User: The target is a bacterial PTS EIIA type-2 domain-containing protein.

Target sequence: MFLNEVMDEKLINCDIAARDKKGLIEEMADMFVEAGVVTNRKDFCDSIIKREEIESTAIGGGAAIPHGRSNAVKSLRVAFGRSKKGVNFDAMDKKPVNIIFMIAAPPDARKEYLQAVAKIARLLKSRVMKEALLLSETPKDVMKIIYDFDNVLIEEIKVVTKEGRVIHRD

Starting minibinder, 67 residues: NAEERRDFRAYSRIGHQVHALFGSSTDPVERRFARILKHAILEMAAGYQDRRLKRRLLRLIARLFPQ

This is the structural model for those sequences.
């Protein structure tokens, strides 16, 4: 699975307005509703809240991965939110969260759900990509970072693209 | 059940992959990622009807993610 296959610009908000966990969940759930991914806002929000009550998904270092499974979700999708001011998300390090990846999944997308969590965790391990997300201005900026991450071939593509683009241009 | 056996193999593979990436890490952020994935797999396992497979999965996850 590639993250770019489950994300798009409609699911990216670089200027999150919420200042607390409840407001963030609602603001990002609205993104899924507006994109036609979530068919029942309350059911989806409740699924996220129920998961967060087990243990906060604010992992430290200014990032959170709220996620929920609900019959109100048509297909697995990932939304991205960036808050410059920060969100009080009950993080273990007691610091605000600036980067949020929210996962919406139908109950039967079990493998894909775990793959999404693991890939987002790997992306957030990269200091370079995390800093690029923090500096992003537009949804297109974010999608470029997601494409670069997904492409295990970033190093390979740089070599092949130079060779292939030279060949194809002439 | 065939679906639960397929799911078990997938969860085991993903668990081992995450363990290879984060299992020996001393970074608190990386350890928190491992815990998030652990809880996600535990959530999937809670729905298992095959009690033998459920127990095998729970033991595997406890071994790979002892916290």
């Amino acid at each position: 699975m590639f993250l770019n296959e489950v994300m798009d610009e409609k699911l990216i908000n670089c200027d999150i307005a919420a200042r607390d966990k409840k407001g963030l969940i609602e603001e990002m759930a609205d993104m899924f509703v507006e994109a036609g991914v979530v068919t029942n806002r309350k059911d989806f929000c409740d699924s996220i809240i129920k998961r967060e009550e087990i243990e906060s998904t604010a992992i430290g270092g200014g990032a959170a991965i709220p996620h929920g499974r609900s019959n109100a979700v048509k297909s697995l999708r990932v939304a991205f939110g960036r808050s410059k001011k920060g969100v009080n998300f009950d993080a273990m390090d007691k610091k605000p969260v600036n980067i949020i990846f929210m996962i919406a999944a139908p109950p039967d997308a079990r493998k894909e759900y775990l793959q999404a969590v693991a890939k987002i965790a790997r992306l957030l391990k990269s200091r370079v990509m995390k800093e690029a997300l923090l500096l992003s201005e537009t949804p297109k900026d974010v999608m470029k970072i997601i494409y670069d991450f997904d492409n295990v071939l970033i190093e390979e593509i740089k070599v092949v693209t130079k060779e292939g683009r030279v060949i194809h241009r002439d | 059940n065939a679906e639960e056996r397929r799911d078990f193999r997938a969860y085991s593979r993903i668990g081992h992959q995450v363990h290879a990436l984060f299992g020996s890490s001393t970074d608190p952020v990386e350890r928190r990622f491992a815990r998030i994935l652990k809880h996600a797999i535990l959530e999937m396992a809670a729905g298992y009807q095959d009690r033998r497979l459920k127990r095998r999965l729970l033991r595997l996850i406890a071994r790979l993610f002892p916290q």

Where does the binder sit?

Expert: Two of its helices cover a hydrophobic patch that includes target residues I59, L114, V117 and A121, bordered by the charged E55, R69, R110 and K125. Every structure here is computed, and every statement about binding comes from a prediction, not a measurement.

User: The best design so far is our reference, beginning with this one. In the first round, what does F33L+G47D do to affinity?

Expert: It raises predicted affinity greatly, and both mutations enter the reference. On the binder's second helix, leucine keeps phenylalanine's contacts with target I59 and A121 but gives up I65 and L124. Farther along, D47 forms a salt bridge with target R69, where glycine has no lasting contact. This round cannot divide the credit.

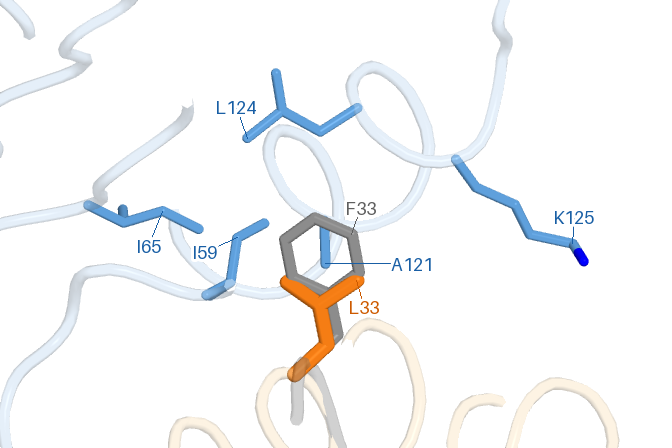
F33L near target I59, I65, A121 and L124, with the old side chain gray, the new one orange and target residues blue. Dashes in these pictures mark polar contacts in a single prediction; the text follows the consensus of the predictions, so the two can differ.

User: Does R32Q retain, exceed or fall short of the reference's binding?

Expert: It roughly retains predicted binding, so the reference stands. Glutamine loses this second-helix arginine's salt bridge with target E55 and its contact with M92, but stays against I59 and hydrogen-bonds to the S56 backbone. The new bond may offset the losses.

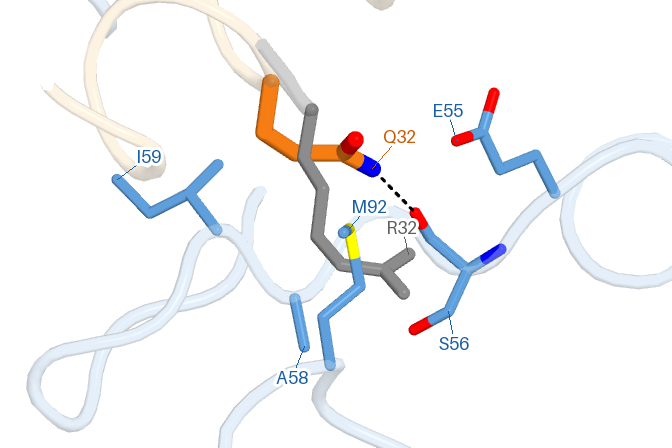
R32Q beside target E55, S56, I59 and M92.

User: How does I14P+M44G affect the bound state?

Expert: The modelled bound state is severely destabilised. In the reference, first-helix I14 and second-helix M44 both rest against target L114, with M44 also reaching R69, R110 and Y113. The variant cannot be placed reliably, so its contacts are unknown. Proline probably disrupts its helix, while glycine removes a broad packing surface.

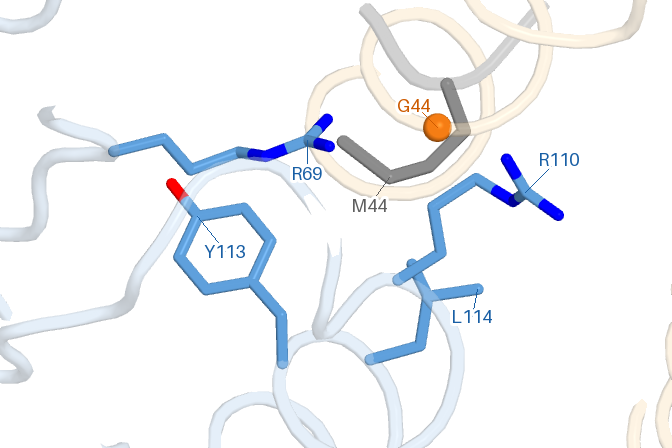
M44G among target R69, R110, Y113 and L114.

User: What is your best estimate for Y11G+L33F?

Expert: It greatly weakens binding, by this estimate. First-helix Y11 lies against target R110 and L114, whereas glycine only grazes L114. The returning F33 meets target A121 without leucine's I59 contact, and binder M44 loses target R69 and Y113. Removing the tyrosine ring plausibly loosens this region, though either mutation could contribute.

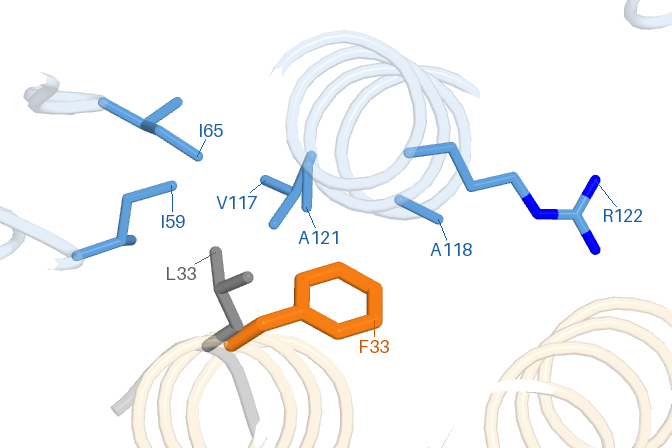
L33F near target I59, I65, V117 and A121.

User: What happens to affinity with I41A+M44L?

Expert: Predicted affinity rises sharply, making this the reference. On the second helix, A41 largely gives up isoleucine's contact with target L114, while L44 keeps all of methionine's partners. Binder L37 now reaches target L114 and A118, and binder L21 meets target R122. The pair may let the helices settle more closely onto the target.

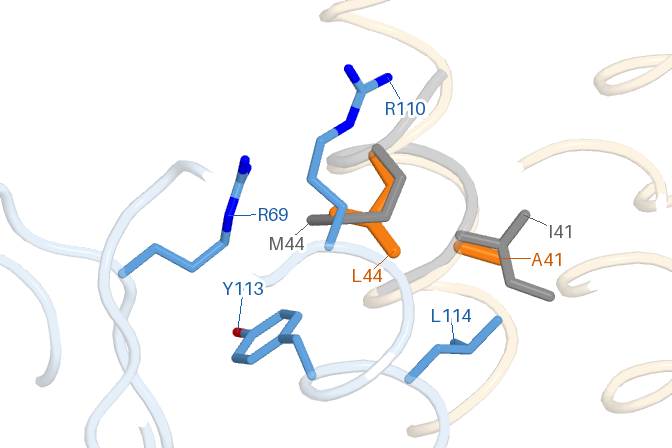
I41A+M44L beside target R69, R110, Y113 and L114.

User: How does L44D compare with the reference?

Expert: Its predicted binding falls short. Aspartate makes a salt bridge with target R69 and still touches R110, but loses leucine's packing against Y113 and L114. Neighbouring binder E43 also loses its hydrogen bond to target Y113. Hydrophobic coverage seems worth more here than another charge pair.

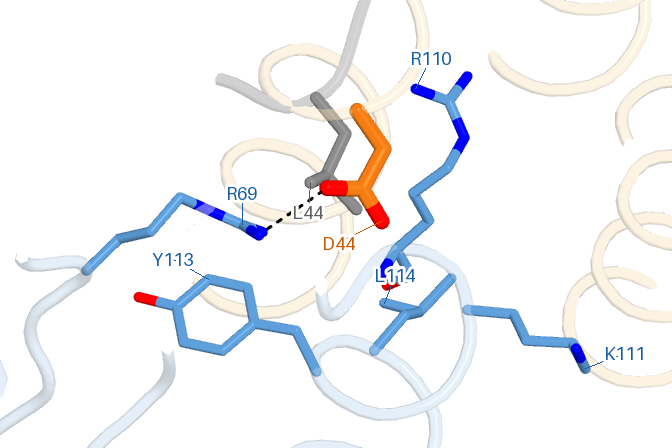
L44D among target R69, R110, Y113 and L114.

User: How would you characterise the impact of R13Y+E30Y on the bound state?

Expert: It is strongly destabilised in the prediction. First-helix position 13 has no persistent target contact with either side chain. On the second helix, Y30 still lies against target K125 but cannot keep glutamate's salt bridge. Binder L37 and L44 also lose target L114. The missing charge is a plausible cause, although the mutations are not separated.

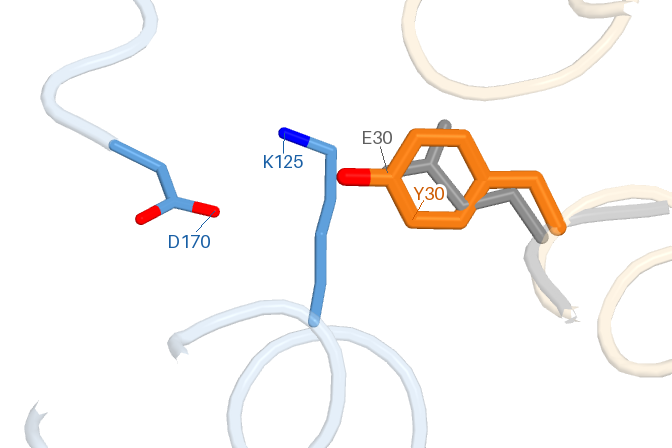
E30Y with target K125 and D170.

User: Would you expect L33K+R35K to strengthen, weaken or preserve binding?

Expert: I expect it to weaken binding. K33 keeps leucine's contacts with target I59 and A121, and adds packing and a backbone hydrogen bond at L124. Nearby K35 preserves arginine's salt bridge with target E55. Although binder V29 loses target I59, the contacts do not readily explain the decline. Putting a charge in a hydrophobic spot may be costly.

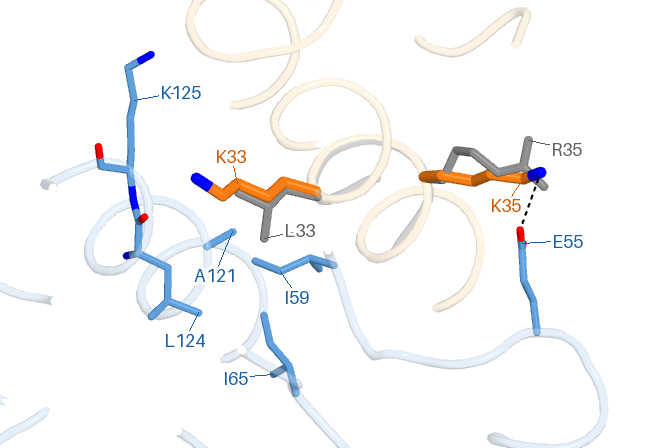
L33K+R35K near target E55, I59, A121 and L124.

User: What does I14M do to affinity?

Expert: It lowers predicted affinity substantially. Methionine keeps isoleucine's contacts with target L114 and Q115 and extends to A118. Meanwhile, binder L37 loses target L114 and binder A41 gains it. These shifts offer no clear explanation, though the longer, more flexible side chain may disturb how the helices fit together.

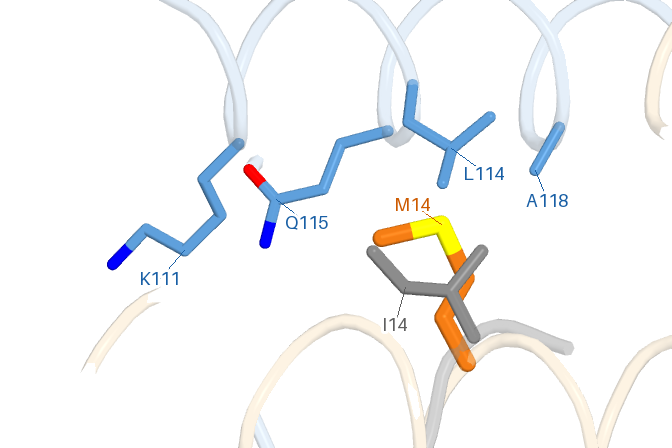
I14M beside target L114, Q115 and A118.

User: Does D47N match, exceed or fall below the reference?

Expert: It falls far below in predicted binding. Asparagine is nearly the same size as aspartate but neutral, and the salt bridge with target R69 dwindles to a glancing contact. This lone mutation suggests that the negative charge matters, and that G47D contributes to the first round's gain.

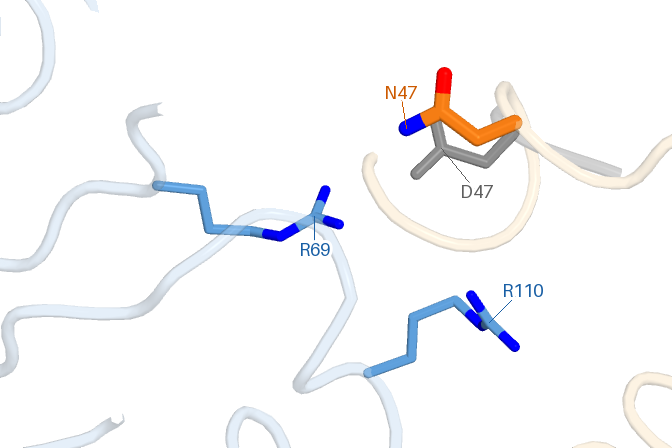
D47N with target R69 and R110.

User: What is the effect of L37V on the bound state?

Expert: The modelled complex is greatly stabilised, and V37 joins the reference. Leucine, midway along the second helix, presses against target L114, V117 and A118, while valine only skims these and A121. Yet binder L33 now reaches target L124, A40 meets target V117, and E43 lies against target Y113, although L44 loses target R69. A shorter side chain apparently lets its neighbours seat better.

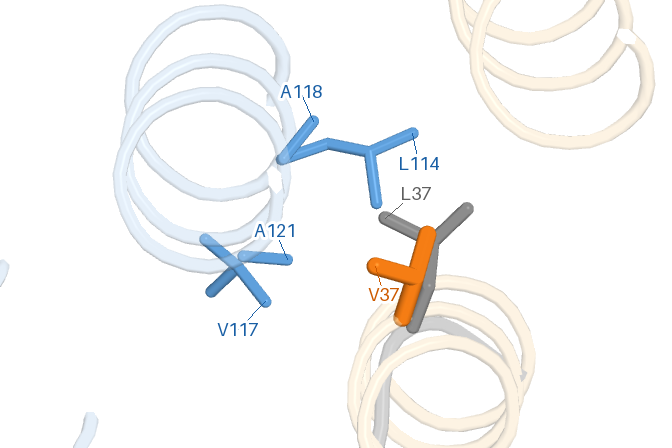
L37V facing target L114, V117, A118 and A121.

User: Could you estimate whether Y11F+H39N strengthens, weakens or preserves binding?

Expert: It preserves binding, by this estimate, and the reference stays. F11 keeps tyrosine's contacts with target R110, K111 and L114, suggesting that the ring matters more than the hydroxyl. Second-helix N39 hydrogen-bonds to target E55 as histidine does, but loses R51. Target R110 gains a salt bridge with binder D7 and loses one with D47.

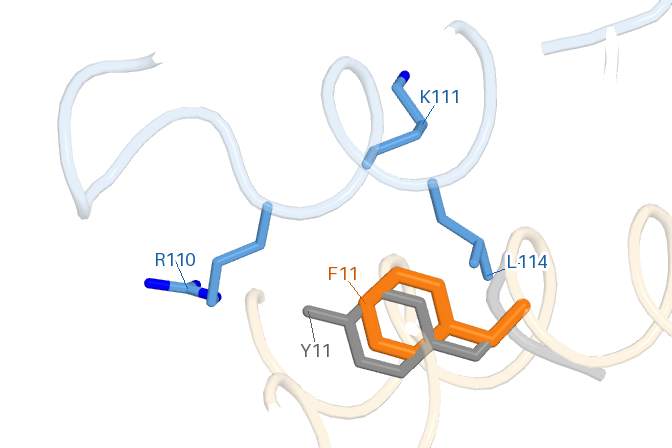
Y11F beside target R110, K111 and L114.

User: How does affinity respond to L21Y+L33V?

Expert: Predicted affinity drops. On the first helix, Y21 keeps leucine's contact with target R122 and adds K125. V33 holds target I59 and A121 but no longer reaches L124. Binder H39 also loses target R51, and D47 its bridge to target R110. Valine may be too short here, but the tyrosine could share the blame.

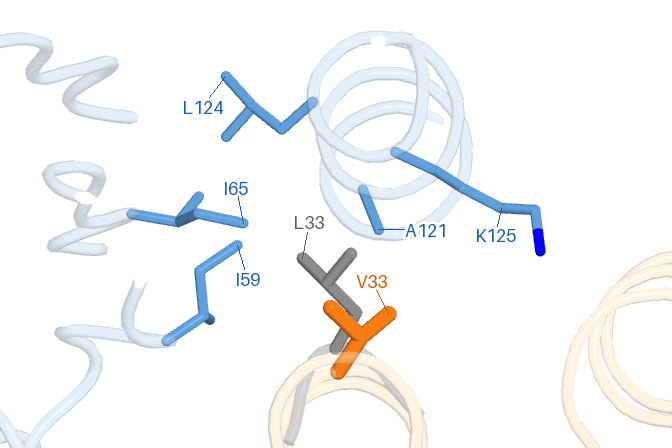
L33V near target I59, A121 and L124.

User: Where does R32N+A41I stand against the reference?

Expert: It retains about the same predicted binding and is not carried forward. N32 trades arginine's salt bridge with target E55 for a hydrogen bond to the I59 backbone, still touching I59 and M92. I41 restores packing against target L114, which alanine hardly reaches. Both positions appear tolerant in this background, unless opposing effects cancel.

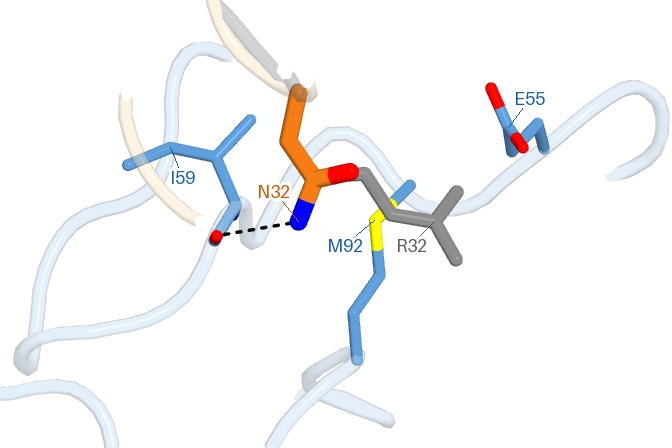
R32N beside target E55, I59 and M92.

User: What does R35I+A40Y mean for the bound state?

Expert: It is heavily destabilised in the prediction. I35 cannot make arginine's salt bridge with target E55, and Y40 lies against target Y113 in place of alanine's partner, V117. Binder Y11, L33 and L44 lose target R110, L124 and Y113, respectively. The bulky tyrosine may wedge the surfaces apart, though the lost charge could also matter.

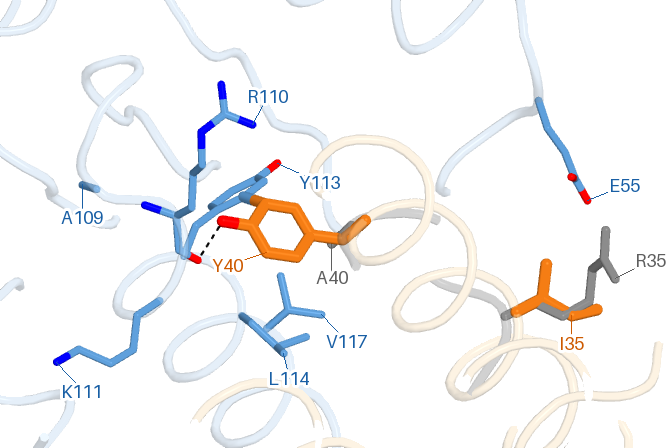
R35I+A40Y among target E55, Y113, L114 and V117.

User: What do you estimate E3Q+H39N does to binding?

Expert: It preserves predicted binding, leaving the reference unchanged. Near the start of the first helix, Q3 loses glutamate's salt bridge with target R110. N39 only brushes target R51 and E55, where histidine makes a packing contact and a hydrogen bond. Neither set of interactions seems essential.

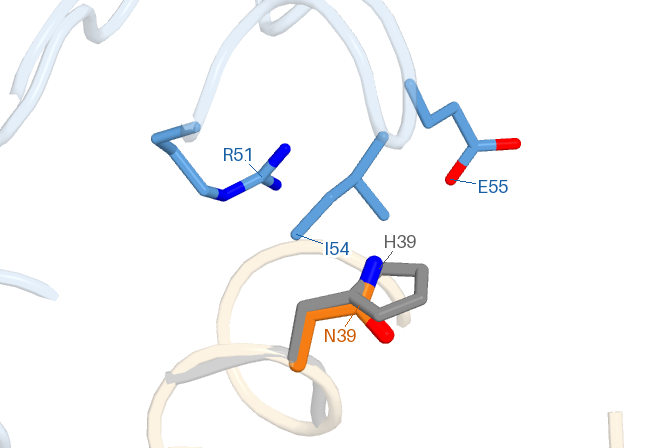
H39N near target R51, I54 and E55.

User: Which design is best overall?

Expert: The one carrying F33L+L37V+I41A+M44L+G47D, which is predicted to bind far better than the start and has a confidently modelled interface.

Its sequence: NAEERRDFRAYSRIGHQVHALFGSSTDPVERRLARIVKHAALELAADYQDRRLKRRLLRLIARLFPQ

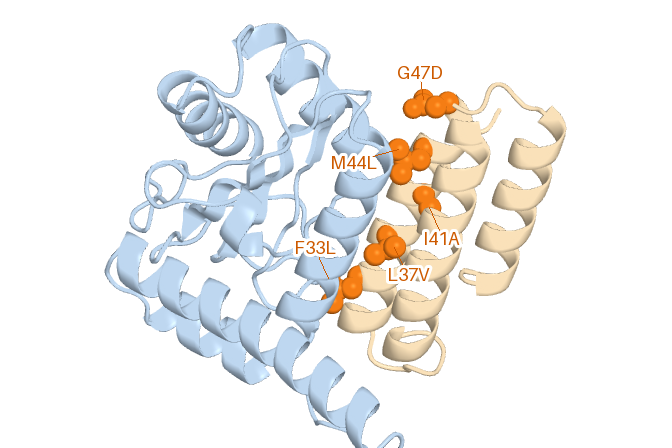
The whole final complex, with the target pale blue, the binder pale orange and the side chains of F33L+L37V+I41A+M44L+G47D as orange spheres.

User: What does this target want from a binder?

Expert: The predictions favor a closely fitted hydrophobic centre with complementary charges around it. The clearest evidence comes from single mutations: isoleucine at binder position 14 and leucine at 44 against target L114, compact valine at 37, and a negative charge at 47 beside target R69 and R110.

Paired mutations suggest, less firmly, an aromatic ring at binder position 11, leucine at 33 between target I59 and A121, and a small residue at 40 over target V117. They also point to an acidic residue at 30 for target K125 and a basic one at 35 for target E55. Binder positions 3, 32, 39 and 41 look more forgiving.

The predictions argue against proline or glycine at the helical packing positions, charges in the hydrophobic centre, neutralising binder D47, and longer side chains at 14, 37 or 40. A residue that touches more of the target can still give a poorer predicted fit, so judge it also by what happens to its neighbours.